The target is the bacterial chemotaxis protein CheW.

Target sequence: MTRDHHGYLLFTLQGRRFAVNLLQVAEVDEPPPTWPIPGAAPCYAGAMNFHDTIVAVMDLAAFLGLPSCHDLEKVIVAAPRIASLAFLVERVIRIAPPEQATLGEAPDEPCASALLHLPEGECVLLDVAAIAQRAAETINL

Starting binder sequence: MSEREKRVKELEKEVEETFKELVKLYKKKKRSKEDEKELERLGKKFLRLEFEWQGLATEEERAKAAKYGKKPRILKEYEKLQ

Here is the predicted structure of the unmutated complex.
Amino acid sequence: MTRDHHGYLLFTLQGRRFAVNLLQVAEVDEPPPTWPIPGAAPCYAGAMNFHDTIVAVMDLAAFLGLPSCHDLEKVIVAAPRIASLAFLVERVIRIAPPEQATLGEAPDEPCASALLHLPEGECVLLDVAAIAQRAAETINL
Amino acid sequence: MSEREKRVKELEKEVEETFKELVKLYKKKKRSKEDEKELERLGKKFLRLEFEWQGLATEEERAKAAKYGKKPRILKEYEKLQ
Repeated sequence: MTRDHHGYLLFTLQGRRFAVNLLQVAEVDEPPPTWPIPGAAPCYAGAMNFHDTIVAVMDLAAFLGLPSCHDLEKVIVAAPRIASLAFLVERVIRIAPPEQATLGEAPDEPCASALLHLPEGECVLLDVAAIAQRAAETINL
Repeated sequence: MSEREKRVKELEKEVEETFKELVKLYKKKKRSKEDEKELERLGKKFLRLEFEWQGLATEEERAKAAKYGKKPRILKEYEKLQ
């Protein structure tokens, strides 16, 4: 059985189109209240409960080296098997089914695994596991 | 239990305890200078422990700790966007 039936979650950062594999996502919601993490790097907006774990909430644009977005309307919670992280993003656009997408060569962007070709144009596919690995490597402690 | 498995379980407990201490201290009506230093210590400790746990635990251990088994909630909200 293949694992490519779930598709891609499309969203924006600074008006640019990005995606993550839906298999790497647990939840999309409006940002909940968070507890501050004093002393953490500026990209960490706080911490929140997710089921029986506590996840760090990250301003994803800031983490990727983009200008911070002023209107962070959604949070994308990573699948717990991958990481205890959640990502604040501007907008979530839609879920693209896998048959609508073809994969191109990854652009020179942090954590990018491919360029995703869709009917409405291209977007950068990010790998949630790569984001988690980079976060662990760059933790400011 | 292996040394790795023991450390994974220890880290899970330490993360939870550190977060509870952080919240408790953050909720204090009046915080001293020493309390503010402790908040920063706990915040940094929380992130360090969380990422240490994340790197040491297997995918199965991370999923089990979360007790997460339901479908993504996002599907309800965005089903019409397809």

All structures and effects on binding are computed from a model's assessment of the interface, and none is measured.

## Design 1: F19M + K27I

In binder helix 1, Phe19 rests against target Trp35, Ala47 and Ile54, and Lys27 also touches Trp35. The variant is predicted to be severely compromised relative to the starting binder, which is the initial baseline. It has no reliable docked position. Losing the aromatic ring may loosen hydrophobic packing, although the mutations are not tested separately.

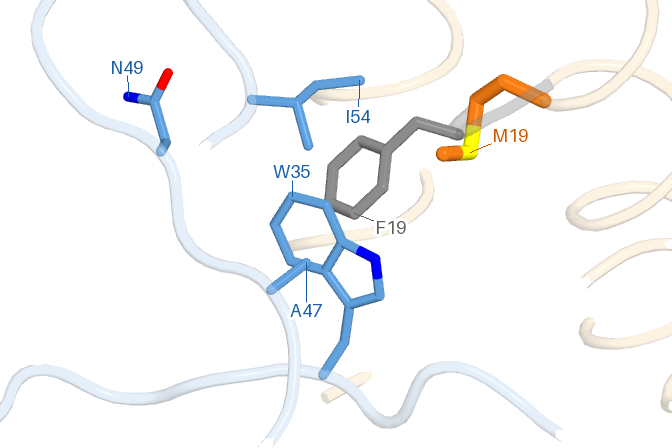
F19M beside target Trp35, Ala47, Asn49 and Ile54, with the old side chain gray, the new one orange and target residues blue. The close-ups each come from a single predicted structure, whose polar contacts are dashed; the text follows the consensus of the predictions, so the two can differ.

## Design 2: R62H + E77D

Binder Arg62, in helix 3, lies against target Arg81 and Ile82 and hydrogen-bonds to the Arg81 backbone; Glu77, in helix 4, has no stable contact. The mutant should bind far less avidly than the baseline, according to the prediction. Its placement is uncertain, possibly because histidine lacks arginine's reach.

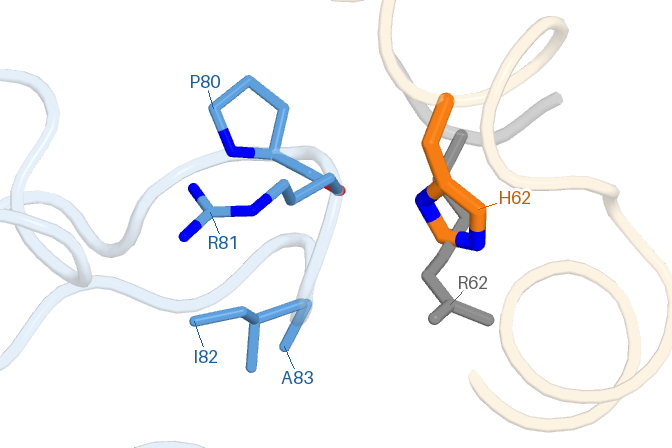
R62H near target Pro80, Arg81, Ile82 and Ala83.

## Design 3: F19I + R73I

These mutations replace binder Phe19, on target Trp35, Ala47 and Ile54, and helix 4 Arg73, which grazes target Ala26 and Glu27. Next to the baseline, the variant is predicted to bind far worse. The binder shifts and its Ile19 reaches only Ile54, suggesting that a shorter, branched side chain cannot span this patch.

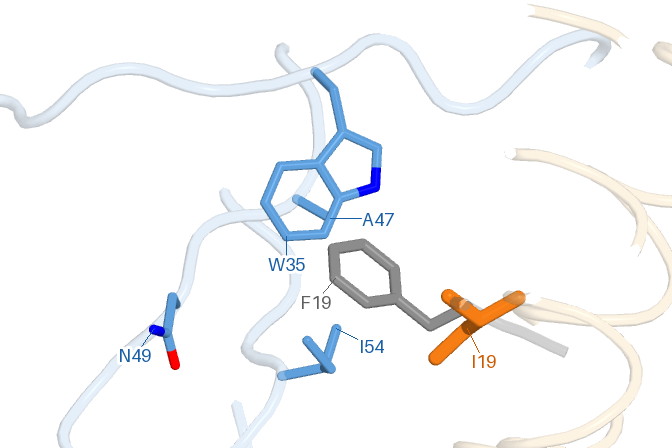
F19I with target Trp35, Ala47, Asn49 and Ile54.

## Design 4: L22K + K67G

Binder Leu22, in helix 1, contacts target Pro38, while loop residue Lys67 forms a salt bridge with target Asp52. Under L22K + K67G, predicted affinity drops sharply. No dependable complex emerges. A charge beside the nonpolar proline ring may be costly, but this design alone cannot assign the loss.

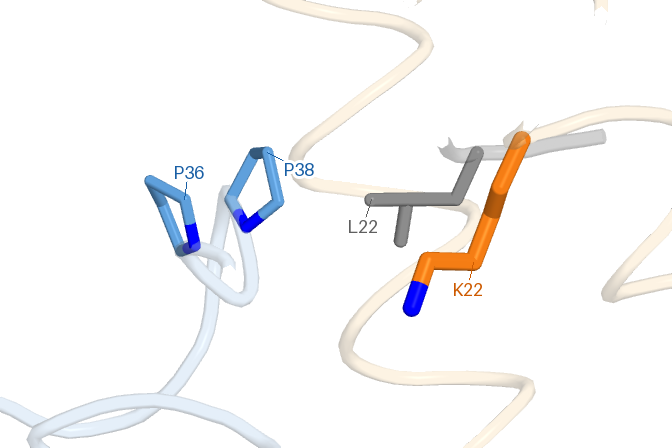
L22K, overlaid on the baseline pose, near target Pro36 and Pro38.

## Design 5: R62Y + K67M

Here the binder exchanges Arg62, which engages target Arg81 and Ile82, and Lys67, the partner of target Asp52. The result is much weaker predicted binding, without a well-defined pose. Tyrosine probably cannot reproduce arginine's hydrogen-bonding geometry, and methionine cannot form a salt bridge.

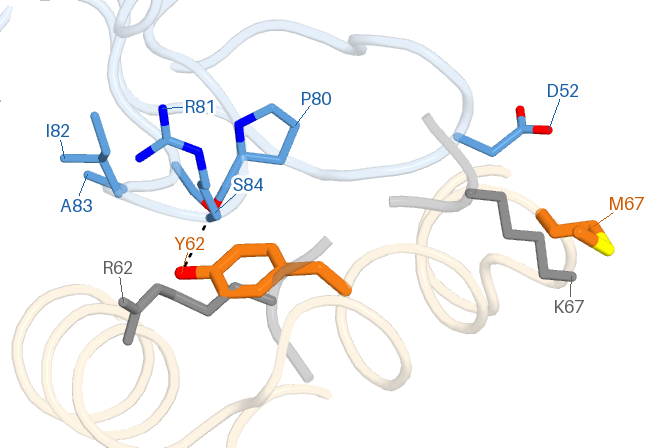
R62Y + K67M with target Asp52, Pro80, Arg81, Ile82, Ala83 and Ser84.

## Design 6: F46L + Y68F

Binder Phe46, in helix 2, covers target Ile37, Ala47 and Ile54. Loop residue Tyr68 sits among target Ala26, Phe50, His51 and Pro80, hydrogen-bonding to the Ala26 backbone. On evaluation, the variant is predicted to bind far more weakly than the baseline. It cannot be placed reliably; reduced hydrophobic bulk, the missing hydroxyl or both may be responsible.

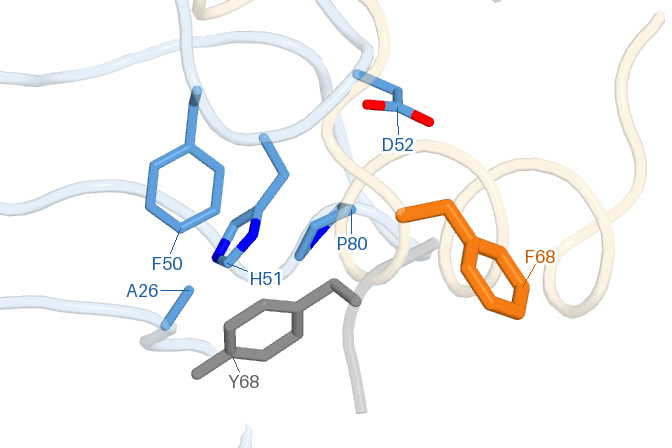
Y68F, overlaid on the baseline pose, with target Ala26, Phe50, His51, Asp52 and Pro80.

## Design 7: E40K + A63E

Binder Glu40, in helix 2, brushes target Pro38 and Gly39, and Ala63, in helix 3, touches target Arg81. The variant behaves as a much poorer binder in the prediction. Lys40 settles against Pro38 and Gly39 and Glu63 still meets Arg81, but binder Phe19 loses target Trp35. That loss may matter, since the local contacts do not explain the decline.

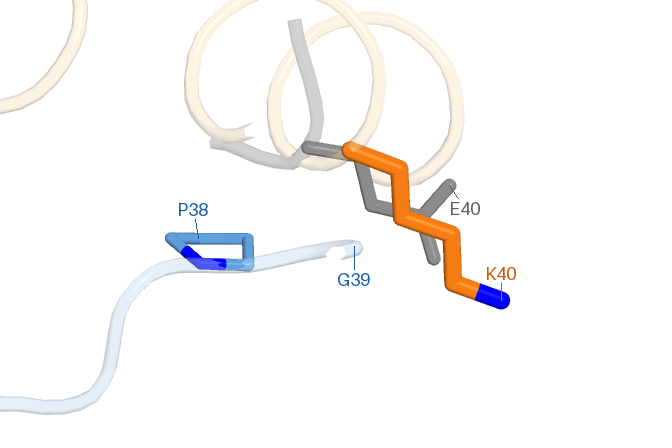
E40K beside target Pro38 and Gly39.

## Design 8: F19L + R73K

Leucine replaces binder Phe19 at target Trp35, Ala47 and Ile54, and lysine replaces Arg73 at the edge of target Ala26 and Glu27. The mutant is expected to bind far less avidly than the baseline. The pose moves, Leu19 only skims Ile54, and Lys73 finds no lasting partner. As with methionine and isoleucine, hydrophobicity alone appears insufficient at position 19.

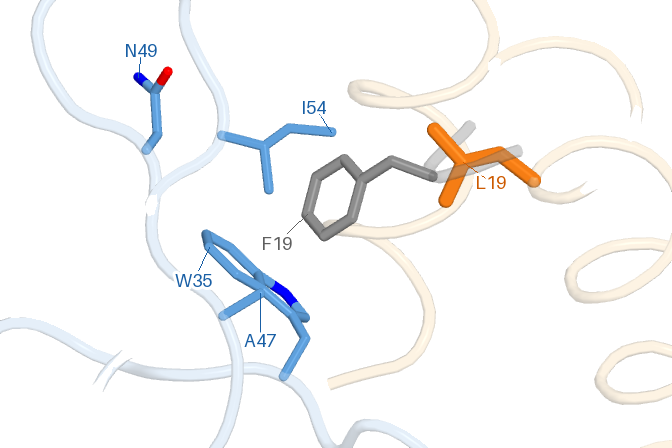
F19L with target Trp35, Ala47, Asn49 and Ile54.

## Design 9: V15I + K67G

Binder Val15, in helix 1, has no persistent target contact, whereas Lys67 pairs with target Asp52. Compared with the baseline, this variant is predicted to bind better, and both mutations are carried forward.

Ile15 likewise lacks a firm contact, Gly67 gives up the salt bridge, and binder Tyr26 gains target Pro38. Glycine may relax the loop, or isoleucine may improve internal packing. The salt bridge appears dispensable, making L22K the likelier liability in design 4.

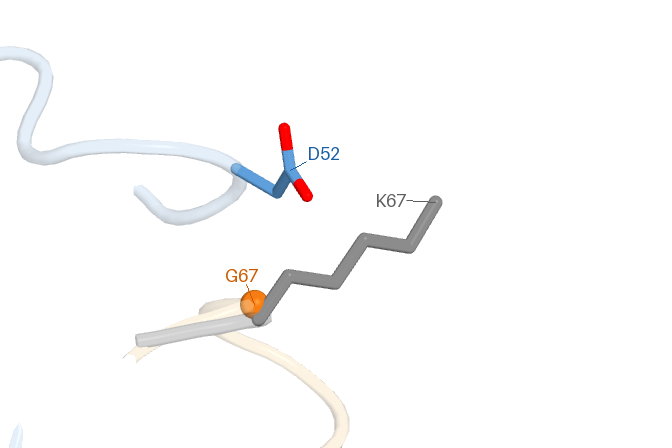
K67G beside target Asp52.

## Design 10: A66S + K76Q

Binder Ala66, in helix 3, touches target Pro80 and shares a backbone hydrogen bond with target Asp52; Lys76, in helix 4, has no regular partner. Under A66S + K76Q, computed affinity rises, and this design becomes the baseline.

Contacts at both positions are unchanged. Elsewhere, binder Gln54 and Arg62 gain hydrogen bonds to the backbones of target Ala132 and Ile82, respectively, while binder Tyr78 leaves target Val92. The benefit may therefore come from subtly different seating.

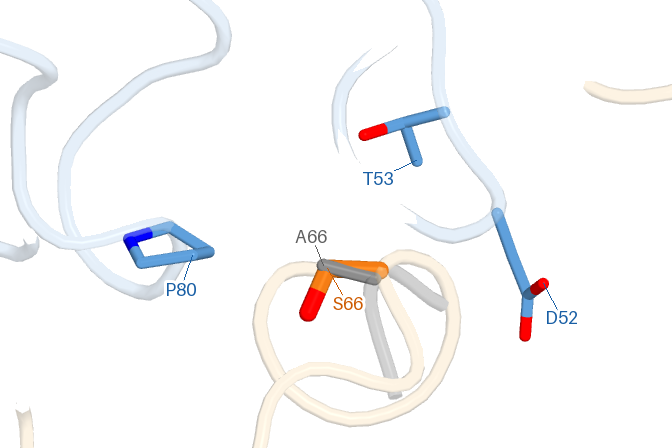
A66S with target Asp52, Thr53 and Pro80.

## Design 11: E50L + R73K

Binder Glu50, in helix 2, lightly touches target Ile54, Val55, Ala56 and Ser84. Binder Arg73 now has a backbone hydrogen bond with target Ala26 and a salt bridge with Glu27. The outcome is stronger predicted binding, and both mutations enter the baseline.

Leu50 rests on Ser84, while Lys73 keeps the backbone bond and touches Glu27 without the salt bridge. Removing a poorly paired charge from a largely nonpolar area plausibly helps, although E50L is not tested alone.

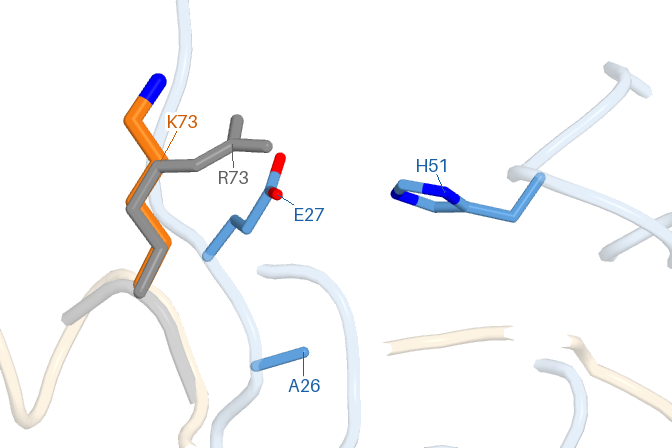
R73K with target Ala26, Glu27 and His51.

## Design 12: L47H + G67H

Binder Leu47, in helix 2, nestles among target Ile37, Ala40, Tyr44 and Ile139, and Gly67 grazes target His51 and Asp52. When evaluated, the variant shows far weaker modelled binding than the baseline. Its docking is unresolved. Polar histidine probably suits the hydrophobic pocket poorly, and may also constrain the loop.

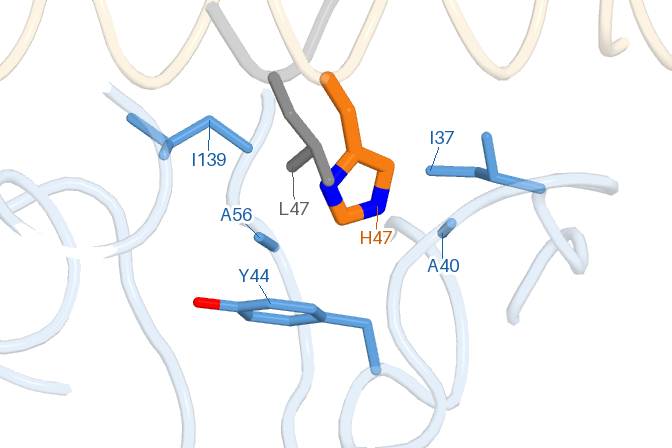
L47H among target Ile37, Ala40, Tyr44, Ala56 and Ile139.

## Design 13: L22M + V23I

In binder helix 1, Leu22 contacts target Pro38 and Val23 contacts target Trp35. The variant is predicted to be roughly equivalent to the baseline and is not carried forward. Met22 brushes target Pro36, Ile37 and Pro38, while Ile23 retains Trp35. These positions seem to tolerate conservative hydrophobic exchanges.

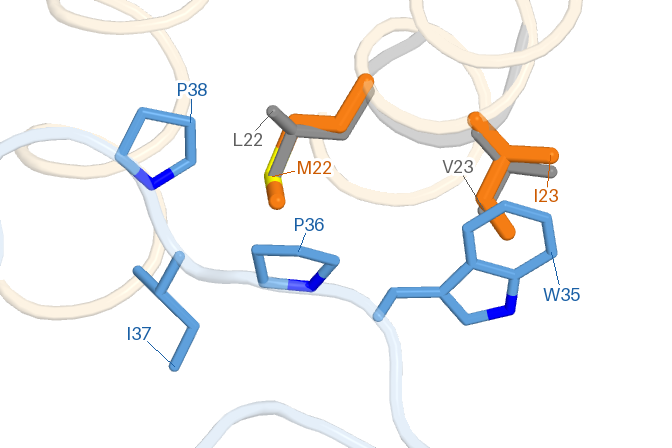
L22M + V23I along target Trp35, Pro36, Ile37 and Pro38.

## Design 14: L22I + F46R

The mutations alter binder Leu22, against target Pro38, and Phe46, against target Ile37, Ala47 and Ile54. The mutant is expected to bind much less tightly than the baseline. No trustworthy pose results. Burying arginine's charge against aliphatic side chains is the likelier problem, though L22I may contribute.

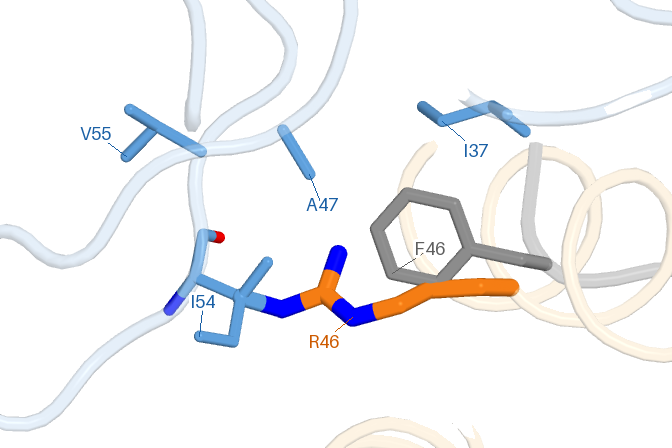
F46R with target Ile37, Ala47, Ile54 and Val55.

## Design 15: L50Q + G67S

Binder Leu50 lies on target Ser84, and Gly67 makes marginal contact with target His51 and Asp52. Relative to the baseline, the variant is predicted to bind worse.

Gln50 hydrogen-bonds to the target Ile54 backbone, and Ser67 to His51 and Asp52. However, binder Ser66 and Tyr68 lose their respective bonds to target Asp52 and Glu27. The new polar contacts may not repay those losses and the cost of shedding water.

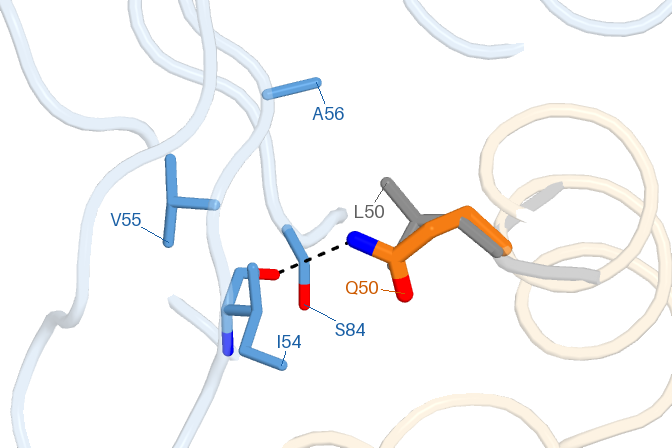
L50Q near target Ile54, Val55, Ala56 and Ser84.

## Design 16: V23A + R62Q

Shorter side chains replace binder Val23, on target Trp35, and Arg62, on target Arg81 and Ile82. Under V23A + R62Q, predicted affinity falls steeply. The bound arrangement is uncertain, perhaps because separate parts of the interface weaken together.

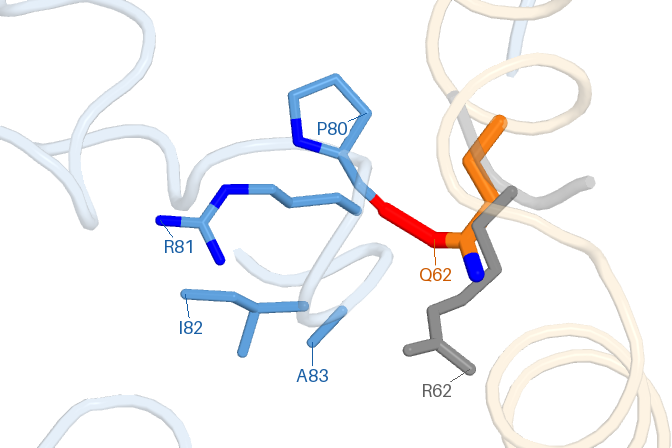
R62Q near target Pro80, Arg81, Ile82 and Ala83.

## Design 17: I15F + Q54H

Binder Ile15 now just reaches target Ile54. Gln54, in binder helix 2, touches target Ala83 and hydrogen-bonds to the Ala132 backbone. The net effect is far poorer predicted binding.

Phe15 presses on target Ile54, and binder His54 bonds to the target Ser84 backbone instead. Binder Phe19 loses target Trp35 and Ala47, and Val23 also loses Trp35, suggesting that added bulk disturbs the fit of helix 1.

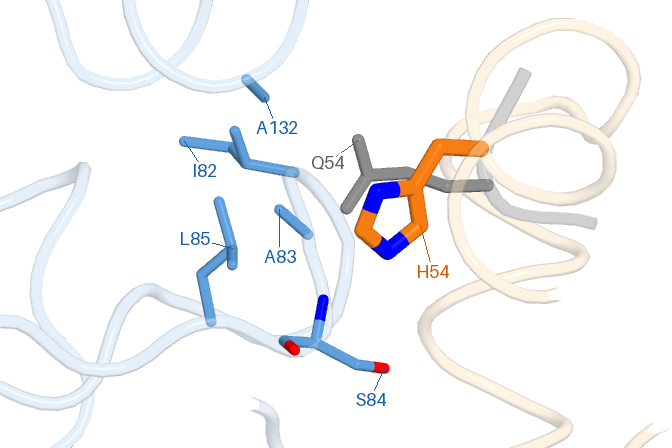
Q54H with target Ile82, Ala83, Ser84, Leu85 and Ala132.

## Design 18: L50S + R62M

Serine replaces binder Leu50 beside target Ser84, and methionine replaces Arg62, which bonds to the target Arg81 backbone. Evaluation predicts far weaker binding than the baseline, with no settled pose. Methionine cannot donate arginine's side-chain hydrogen bonds and serine offers little packing surface, so either could contribute.

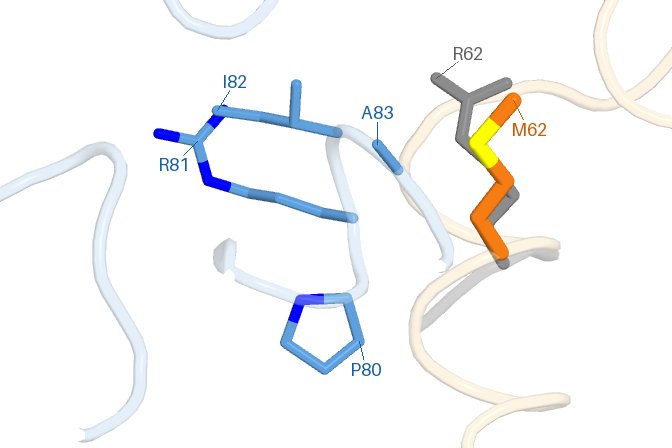
R62M, overlaid on the baseline pose, with target Pro80, Arg81, Ile82 and Ala83.

## Design 19: L39V + S66T

Binder Leu39, in helix 2, touches target Pro38, while Ser66 meets target Pro80 and the Asp52 backbone. The variant is modelled as a greatly impaired binder. Those contacts persist and Thr66 adds target Thr53, but binder Leu22 and Lys27 lose target Pro38 and Trp35, respectively. Branching near the backbone may strain the helices, though the contacts do not clearly explain so large a decline.

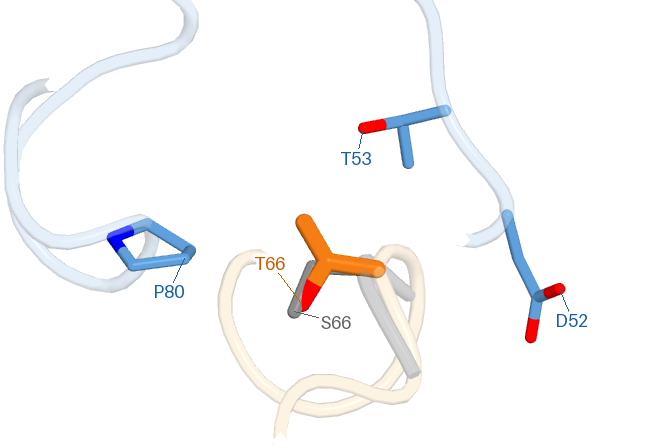
S66T with target Asp52, Thr53 and Pro80.

## Final design and interface preferences

The best binder is design 11, which carries V15I + E50L + A66S + K67G + R73K + K76Q. Its interface is confidently modelled, and its predicted binding is far better than that of the starting sequence.

Final binder sequence: MSEREKRVKELEKEIEETFKELVKLYKKKKRSKEDEKELERLGKKFLRLLFEWQGLATEEERAKASGYGKKPKILQEYEKLQ

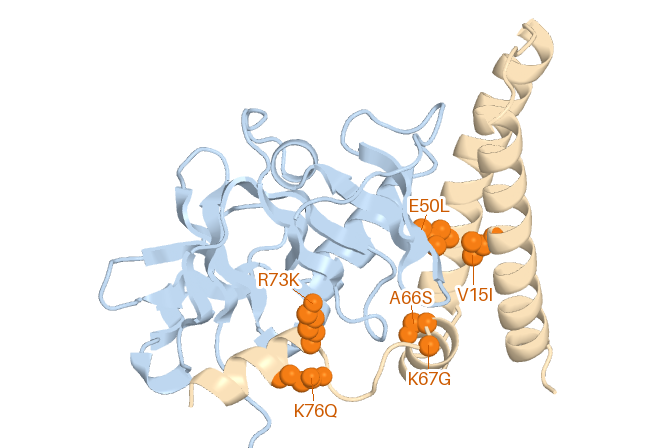
The final complex, with the target pale blue, the binder pale orange and side chains that differ from the start as orange spheres.

The predictions favor large hydrophobic side chains at the center of the interface: binder Phe19 and Phe46 over the target patch of Trp35, Ile37, Ala47 and Ile54, and binder Leu47 and the untested Phe51 against target Tyr44 and Ile139. Medium-sized nonpolar residues suit binder positions 22, 23 and 50.

Around this center, they favor binder Arg62 reaching the target Arg81 backbone, Gln54 reaching that of target Ala132, and Tyr68 engaging target Ala26 and Glu27. Small residues, serine and glycine, suit binder positions 66 and 67, while binder Lys73 and Ile74 make backbone hydrogen bonds with target Ala26.

They disfavor smaller aliphatic replacements for Phe19 or Phe46, polar or charged residues on the hydrophobic patches, every tested replacement of Arg62, and changes that loosen helix 1 from target Trp35. Extra hydrogen bonds or salt bridges do not reliably improve predicted binding. Because all mutations are made in pairs, these preferences for individual positions remain inferences.